# Mutating a minibinder against the ATP synthase epsilon chain

The target was the ATP synthase epsilon chain from Elusimicrobiota: MSKKLTLNLITPEKQLISNREADMVVLPALLGEMGILPGHIKTIVQLGMGSLRYKNDGKEEEFAVLGGFAEVLHNVVNVFAEGADLADEIDEEVEKQKIKAVKESLSRKDADIDFELAEIEIKQAIARMKVKKRHM

The starting design was a 68-residue minibinder: MLTEKEERALKYALFLEYIRRYVESRDDDDDSSDIMLKFVRKFLRRHAKRFGFDSVDEWLDFADRAAQ

In silico complex, binder last:
Amino acid sequence: MSKKLTLNLITPEKQLISNREADMVVLPALLGEMGILPGHIKTIVQLGMGSLRYKNDGKEEEFAVLGGFAEVLHNVVNVFAEGADLADEIDEEVEKQKIKAVKESLSRKDADIDFELAEIEIKQAIARMKVKKRHM
Amino acid sequence: MLTEKEERALKYALFLEYIRRYVESRDDDDDSSDIMLKFVRKFLRRHAKRFGFDSVDEWLDFADRAAQ
């Protein structure tokens, strides 16, 4: 009798987690955090920007997830994330500088600025910093 | 030579195609496949505009040429 989930985390850049065993997974669903345990019913859920965590044998890992969706099927959790970062590798100062740079570009109102992309970049940097702060 | 924005657009297109192939390869023809394909189509439309393409077709034509 299986007491484990299998977790996959796939992004446009690479697959960050491949067939990893987990006792539980927490997903940053749009409506709030959603916990997955073995035996969870089949579901497809849209993800917001936030913390993805999993525990395995008393150890926990945490990622920032930047949107996407997840499939839970037969104890497999497939996370198709638009972007993801290992929480330990997030550098808050780098994210602050990204926000500052984008805001300065918006203030100048350069003709070449893609405002929709800039807004997304700011939201993503903020989400990364929130996950890093939670992780510490 | 691709710009940084074009590289991101290409990688996103390949990511969404990977998901489509995964869904189509499953031995499963129920409502969950339809839901996942609706998410793929939603993200195609959102990201085509986000990357500056007038349509999903224009974006995917670009990705096909860039992937060669």

The site lay mainly on the target's strands, where Ile10, Ile44, Phe69 and Phe80 formed a hydrophobic surface bordered by Gln46, Glu71 and Asn78. Target loops added Pro12, Glu13, Lys42 and Glu82, and a nearby helix carried Glu116, Leu117 and Ile120. The binder laid its first helix over the Pro12 and Phe80 side and its second over Ile44 and Phe69. The structures and all effects on binding came from a prediction model, so they are presumably reasonable guesses rather than measurements. Each trial was built on and compared with the reference, meaning the best design up to that point.

1. R26Y, in the loop between the two helices, was expected to hurt binding. Arg26 had formed a salt bridge with target Glu71. The tyrosine hydrogen-bonded to that glutamate and lay against target Lys42 and Ile44, while the binder shifted on the site. A neutral hydrogen bond was apparently a poor exchange for the charge pair, and the starting design remained the reference.

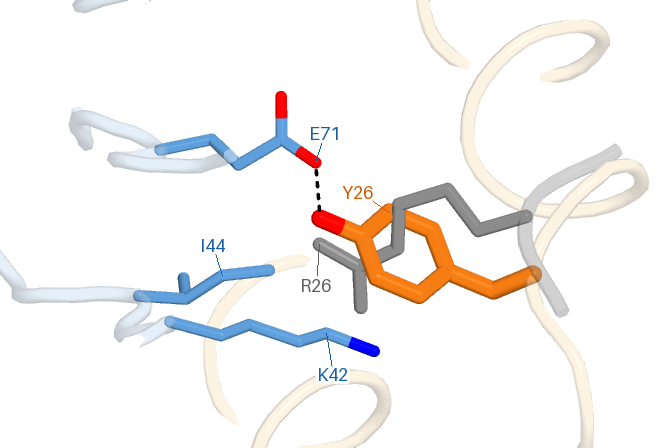
R26Y near target Lys42, Ile44 and Glu71, with the old binder laid onto the new pose (old side chain gray, new one orange, target residues blue). The close-ups each come from a single predicted structure, whose polar contacts are dashed; a bond that most other predictions lack is treated as absent in the text.

2. Y12K, in the first helix, was predicted to destabilize the complex severely. Tyr12 had rested against target Pro12 and Glu82, hydrogen-bonding to both the side chain and backbone of the glutamate. With lysine there, the binder could not be placed reliably. Although lysine could in principle pair with Glu82, it probably could not replace the ring's fit against the proline.

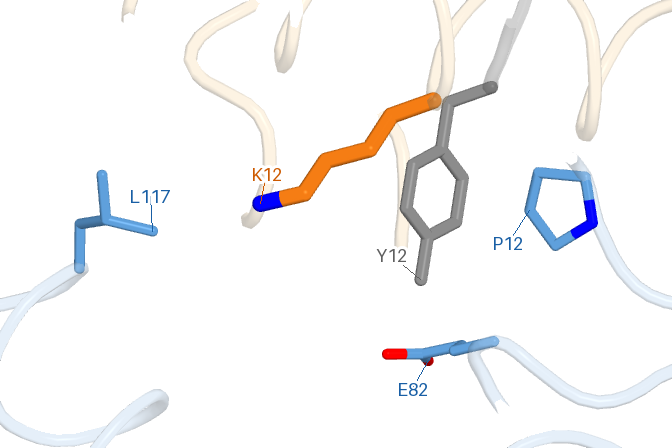
Y12K with target Pro12, Glu82 and Leu117.

3. With F15L, in the first helix, predicted binding was greatly reduced. Phe15 had spanned target Ile10, Thr11, Pro12 and Phe80, whereas leucine reached only Pro12. Both side chains are hydrophobic, which suggested that this spot called for the breadth of an aromatic ring as well.

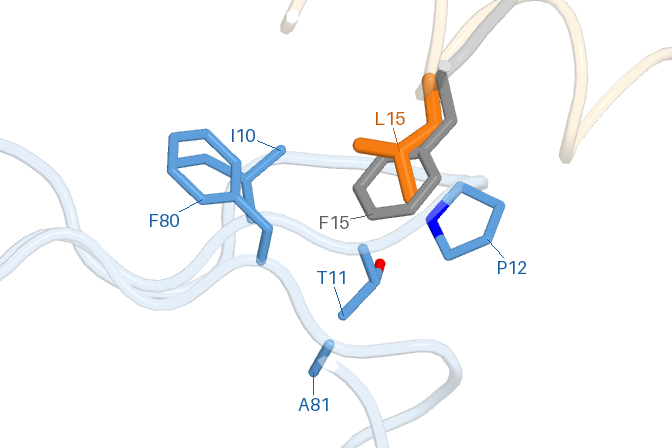
F15L among target Ile10, Thr11, Pro12, Phe80 and Ala81.

4. The loop mutation R26G was expected to give a weaker binder. Glycine made no lasting contact in place of the salt bridge to target Glu71. The binder shifted, and its Tyr22 also lost hold of that glutamate. Together with trial 1, this suggested that the arginine's charge helped position this end of the binder.

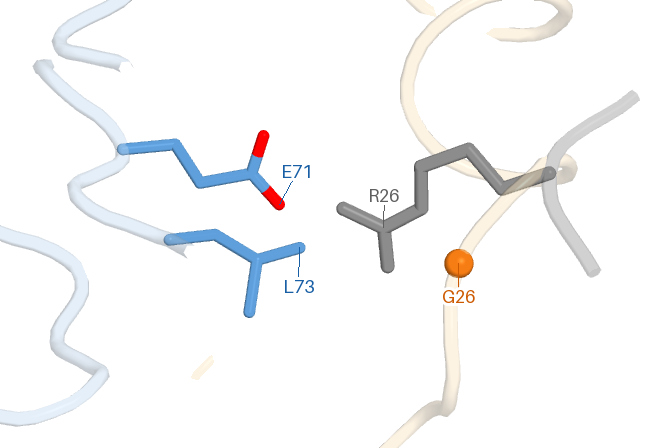
R26G beside target Glu71 and Leu73.

5. Y22F in the first helix, with D30A, F43L and R50K in the second, was expected to hurt badly. Phe22 still lay against target Glu71 and Phe80 but lacked the hydroxyl that had bonded to Glu71 and Asn78. Ala30 gave up a salt bridge to target Lys42. Leu43 met target Glu82 instead of Gly68 and Phe69, and Lys50 leaned on target Leu117. The lost polar contacts were a plausible cause, though no mutation could be singled out.

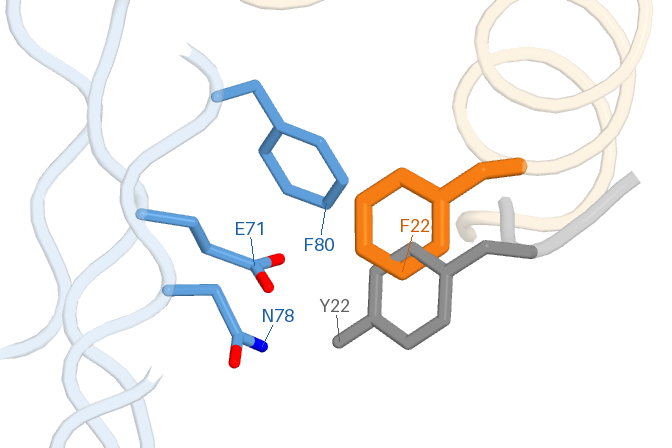
Y22F with target Glu71, Asn78 and Phe80.

6. K11E and F15V in the first helix, with I35V and F39Y in the second, reduced predicted binding. Reversing the charge at position 11 removed the salt bridge to target Glu13. Val15 retained only target Phe80, and Val35 left target Ile44 and merely grazed Gln46. Tyr39 gained hydrogen bonds to the target's Gly68 backbone and Glu82, but the binder had adopted a different pose, making individual effects hard to separate.

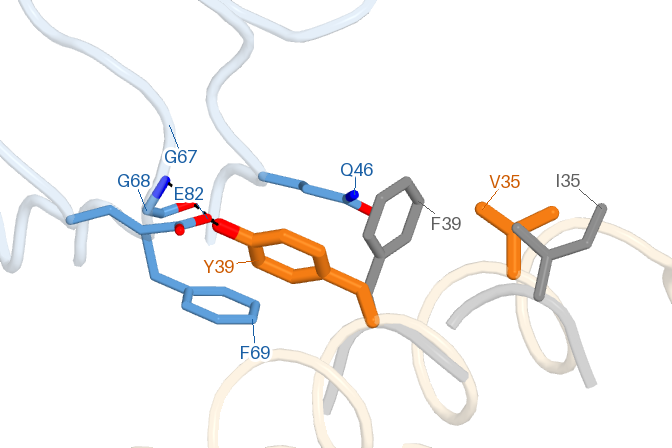
F39Y and I35V near target Gln46, Gly68, Phe69 and Glu82, with the old binder laid onto the new pose.

7. Y12F and Y22R in the first helix, plus I35E and F39L in the second, were predicted to destabilize the complex. Phe12 stayed against target Pro12 and Glu82 without the tyrosine's hydrogen bonds. Arg22 formed a salt bridge with target Glu71 but lost the bond to Asn78. Glu35 put a charge against the target's hydrophobic Ile44, which Leu39 did not reach. The new salt bridge seemingly failed to offset the other changes.

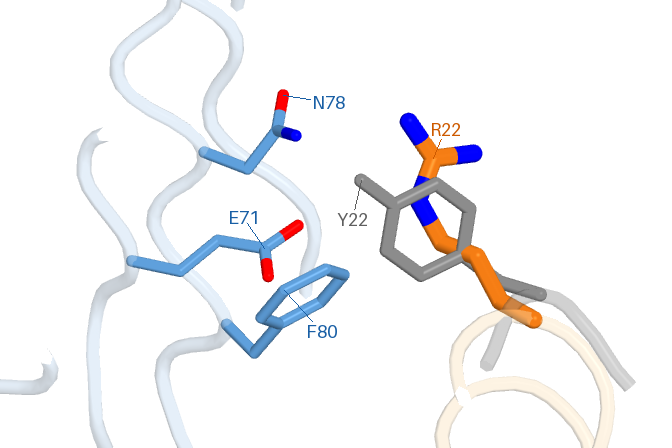
Y22R with target Glu71, Asn78 and Phe80.

8. A design combining Y22R with the second-helix mutations S32D, F39L and H47Y was expected to be a much weaker binder. Arg22 again paired with target Glu71 and lost Asn78. Asp32 lacked the serine's hydrogen bond to target Lys42, Leu39 touched only target Gln46, and Tyr47 preserved a hydrogen bond to target Glu82. Binder Tyr18 and Ile35 also came away from target Ile10 and Ile44, respectively, so thinner hydrophobic coverage may have contributed.

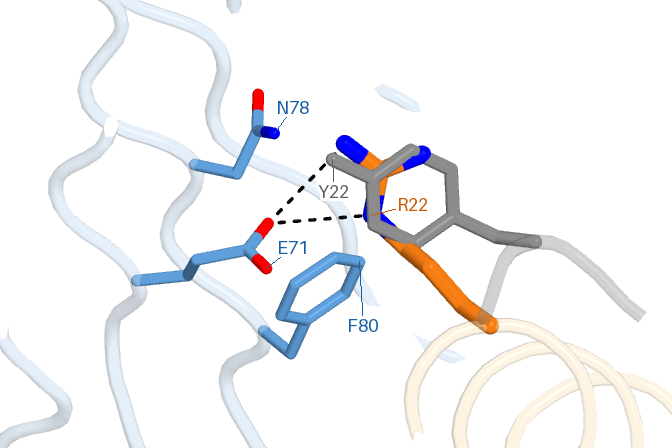
Y22R beside the target's Glu71, Asn78 and Phe80.

9. S32N, early in the second helix, was expected to help. Asparagine stayed against target Ile44 but dropped the serine's hydrogen bond to target Lys42. Meanwhile, target Phe80 gained a contact with binder Tyr18 and lost one with Met36. These exchanges did not clearly explain the gain. S32N was carried forward in the new reference.

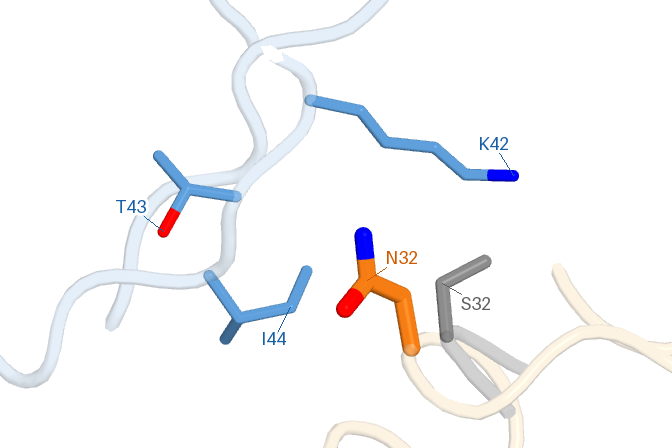
S32N with target Lys42, Thr43 and Ile44.

10. Predicted binding was sharply reduced by Y12H in the first helix. Histidine kept the contact with target Pro12 but neither packed against Glu82 nor hydrogen-bonded to it, and binder His47 lost its own bond to that glutamate. The smaller ring was probably too short to bridge the two target loops as tyrosine had.

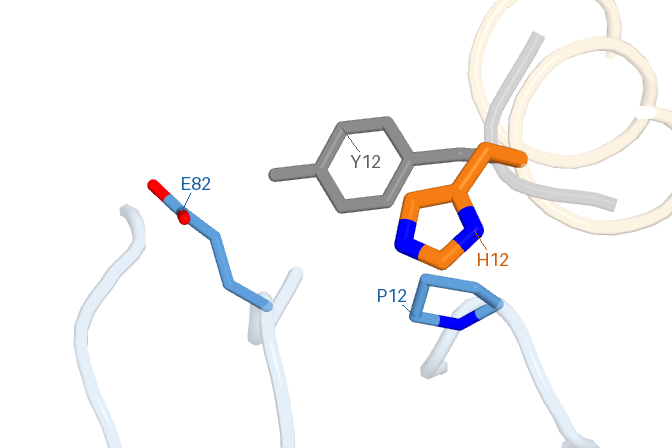
Y12H with target Pro12 and Glu82.

11. F15M in the first helix, with F39T, R46K and R50Y in the second, was predicted to destabilize the complex strongly. Of the target residues the two phenylalanines had covered, Met15 kept only Phe80 and Thr39 only Phe69. Lys46 maintained the salt bridge to target Glu82, and Tyr50 reached target Pro12 and Glu13 in a shifted pose. Losing the ring at position 15 was a likely contributor, given trial 3.

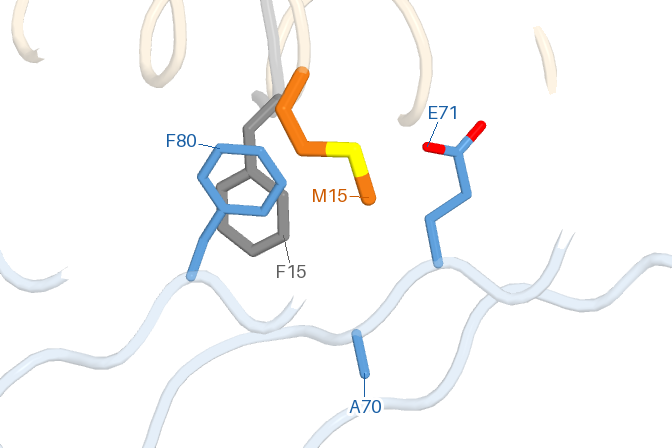
F15M near target Ala70, Glu71 and Phe80, with the old binder laid onto the new pose.

12. Y18R in the first helix, with I35M, F39W and R50V in the second, was expected to hurt considerably. Tyr18 had covered target Ile10 and Phe80, but arginine only brushed Ile10. Met35 and Trp39 both left target Ile44, the tryptophan settling against Gly68 and Glu82, while position 50 remained peripheral. The binder shifted, and its Tyr12 and His47 lost their hydrogen bonds to target Glu82. Packing seemed to suffer along both helices.

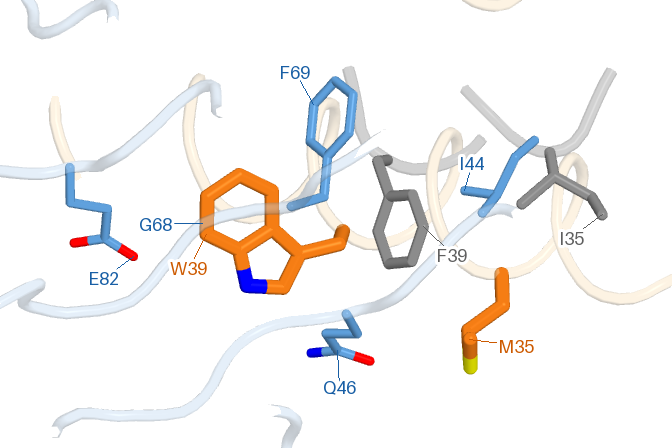
F39W and I35M with target Ile44, Gln46, Gly68, Phe69 and Glu82.

13. F43M, in the second helix, left predicted binding essentially unchanged. Methionine touched target Gly68, Phe69 and Glu82 just as phenylalanine had, suggesting that a flexible hydrophobic chain could substitute for the ring here. The reference kept Phe43.

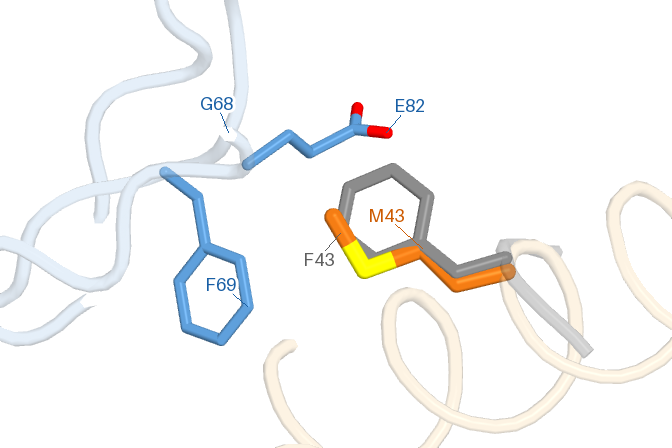
F43M with target Gly68, Phe69 and Glu82.

14. Y18P was expected to give a far weaker binder. Tyr18 had sat within the first helix against target Ile10 and Phe80, and the proline variant had no dependable placement on the target. Proline cannot donate a backbone hydrogen bond, so it probably distorted the helix that also presented Tyr12, Phe15 and Tyr22.

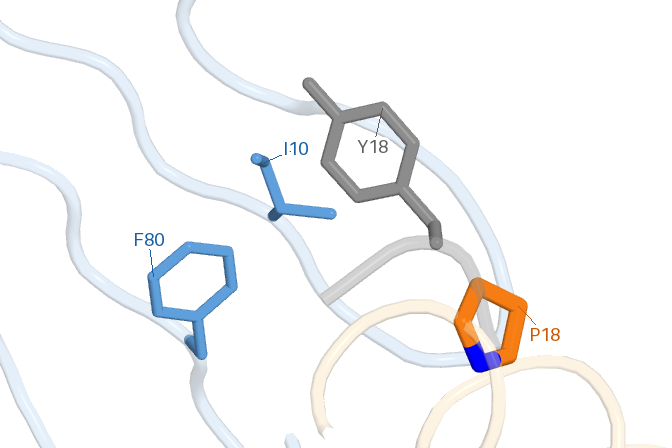
Y18P with target Ile10 and Phe80.

15. M36Q, in the second helix, greatly reduced predicted binding. Met36 had stretched across target Ile44, Phe69 and Glu71. Glutamine retained only Phe69, and the binder took up a different pose. The side chains are similar in length, so the likely problem was placing a polar amide on a largely hydrophobic surface.

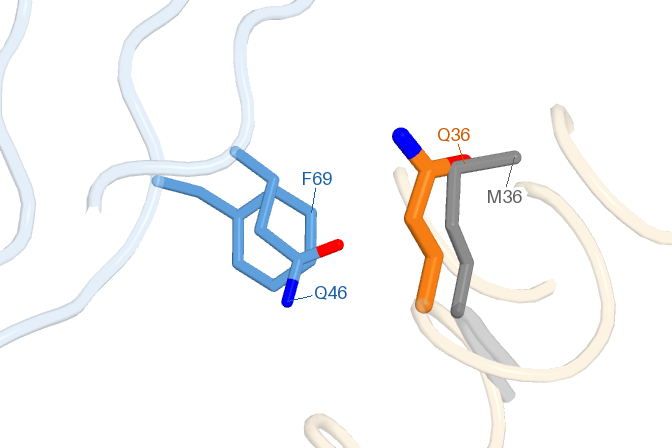
M36Q near target Gln46 and Phe69, with the old binder laid onto the new pose.

16. I19W, in the first helix, was predicted to destabilize the complex markedly. Tryptophan contacted target Phe69 and Phe80, as isoleucine had, so its own partners did not explain the result. Elsewhere, despite some new contacts, binder Tyr12 lost its hydrogen bond to target Glu82, and binder Phe39 left target Ile44. The bulky indole may have crowded the middle of the interface.

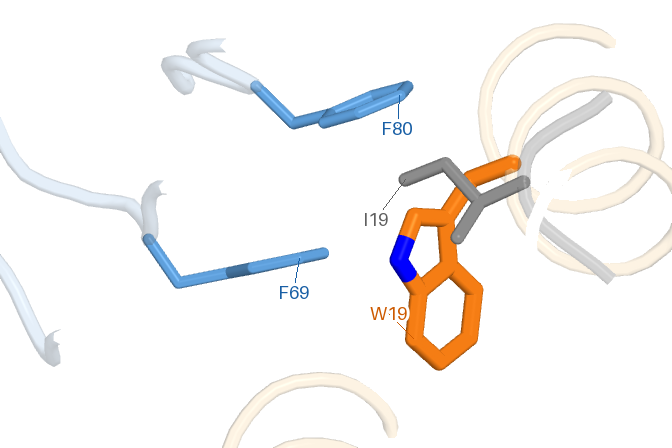
I19W with target Phe69 and Phe80.

17. Y12Q and Y22E in the first helix, with F43I and R46L in the second, were expected to hurt severely. No trustworthy pose emerged, so the new contacts could not be read. The mutations removed both tyrosines' rings and hydroxyls, along with the arginine that had paired with target Glu82. Glu22 would also have faced the like charge of target Glu71, plausibly adding repulsion.

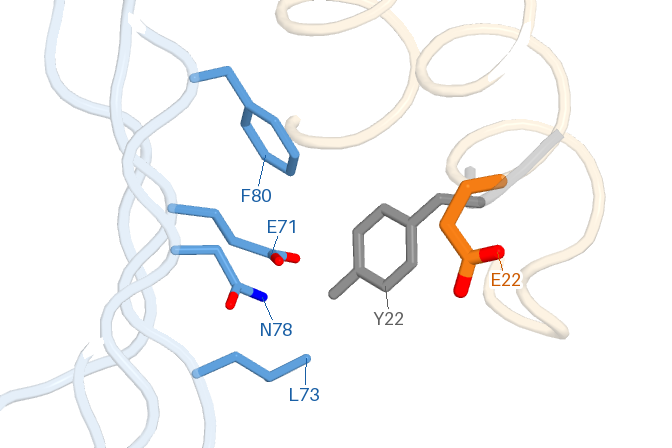
Y22E near target Glu71, Leu73, Asn78 and Phe80, with the variant laid onto the earlier design's pose.

18. Y18M in the first helix, with F39L, F43M and H47F in the second, improved predicted binding. Met18 rested on target Phe80, Leu39 on target Gln46 and Phe69, and Met43 on target Phe69 and Glu82. Phe47 packed against that glutamate in place of the histidine's hydrogen bond, and binder Tyr12 bonded to its backbone instead of its side chain. Binder Val40 also reached target Phe69, and binder Lys49 formed a salt bridge with target Glu116. Since F43M alone had been neutral and F39L had appeared in unfavorable combinations, the gain may have come from joint repacking. All four mutations entered the reference.

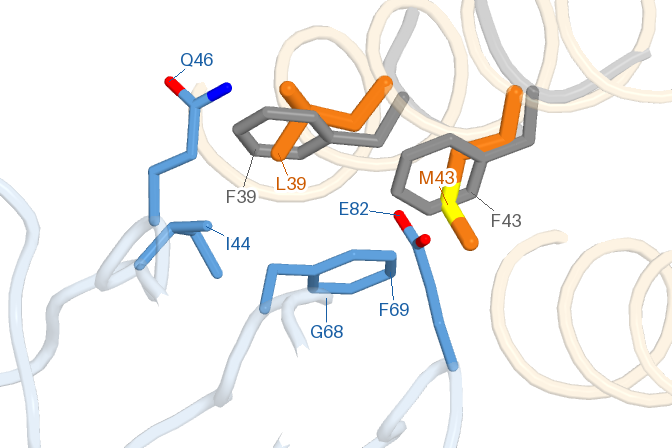
F39L and F43M with target Ile44, Gln46, Gly68, Phe69 and Glu82.

19. F15M and I19R in the first helix, with R46Y and F47L in the second, were expected to give a much weaker binder. The variant could not be positioned with confidence. It lacked the broad Phe15 ring, as well as the Arg46 charge and Phe47 ring that had met target Glu82, and it put a charge where Ile19 had touched target Phe80. Any of these could have contributed, and none was kept.

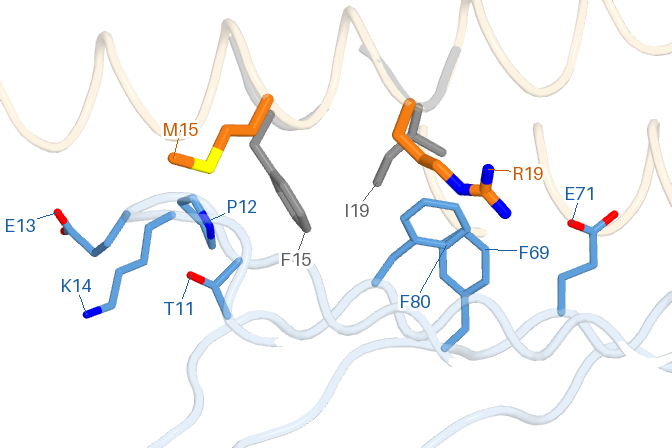
F15M and I19R near target Pro12, Glu13, Phe69, Glu71 and Phe80, with the variant laid onto the earlier design's pose.

The best design came from trial 18 and carried Y18M, S32N, F39L, F43M and H47F. It was expected to be a far stronger binder than the starting design, and its interface was predicted with confidence.

Its sequence was: MLTEKEERALKYALFLEMIRRYVESRDDDDDNSDIMLKLVRKMLRRFAKRFGFDSVDEWLDFADRAAQ

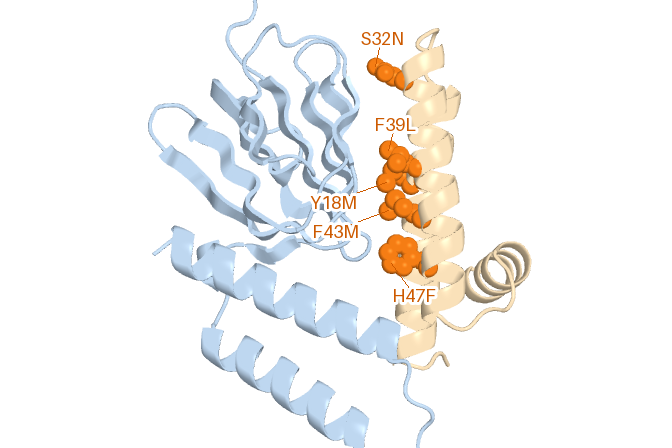
The final complex, with the target pale blue, the binder pale orange and the side chains that differ from the start as orange spheres.

Overall, the predictions favored a closely fitted hydrophobic center with polar anchors around it. Single mutations made the clearest case for five binder residues: Tyr12 bridging target Pro12 and Glu82, the broad Phe15 ring between target Pro12 and Phe80, the compact Ile19 on target Phe80, the nonpolar Met36 across target Ile44 and Phe69, and the positive Arg26 beside target Glu71. The best design also kept Tyr22 bonded to target Glu71 and Asn78, and set Lys11, Arg46 and Lys49 against target Glu13, Glu82 and Glu116, respectively, although none of these was tested alone.

The predictions also preferred asparagine to serine at binder position 32 and favored Met18, Leu39, Met43 and Phe47 as a set, so not every aromatic ring had to stay. They argued against smaller or nonaromatic side chains at 12 and 15, proline at 18, extra bulk at 19, loss of the positive charge at 26 and a polar side chain at 36.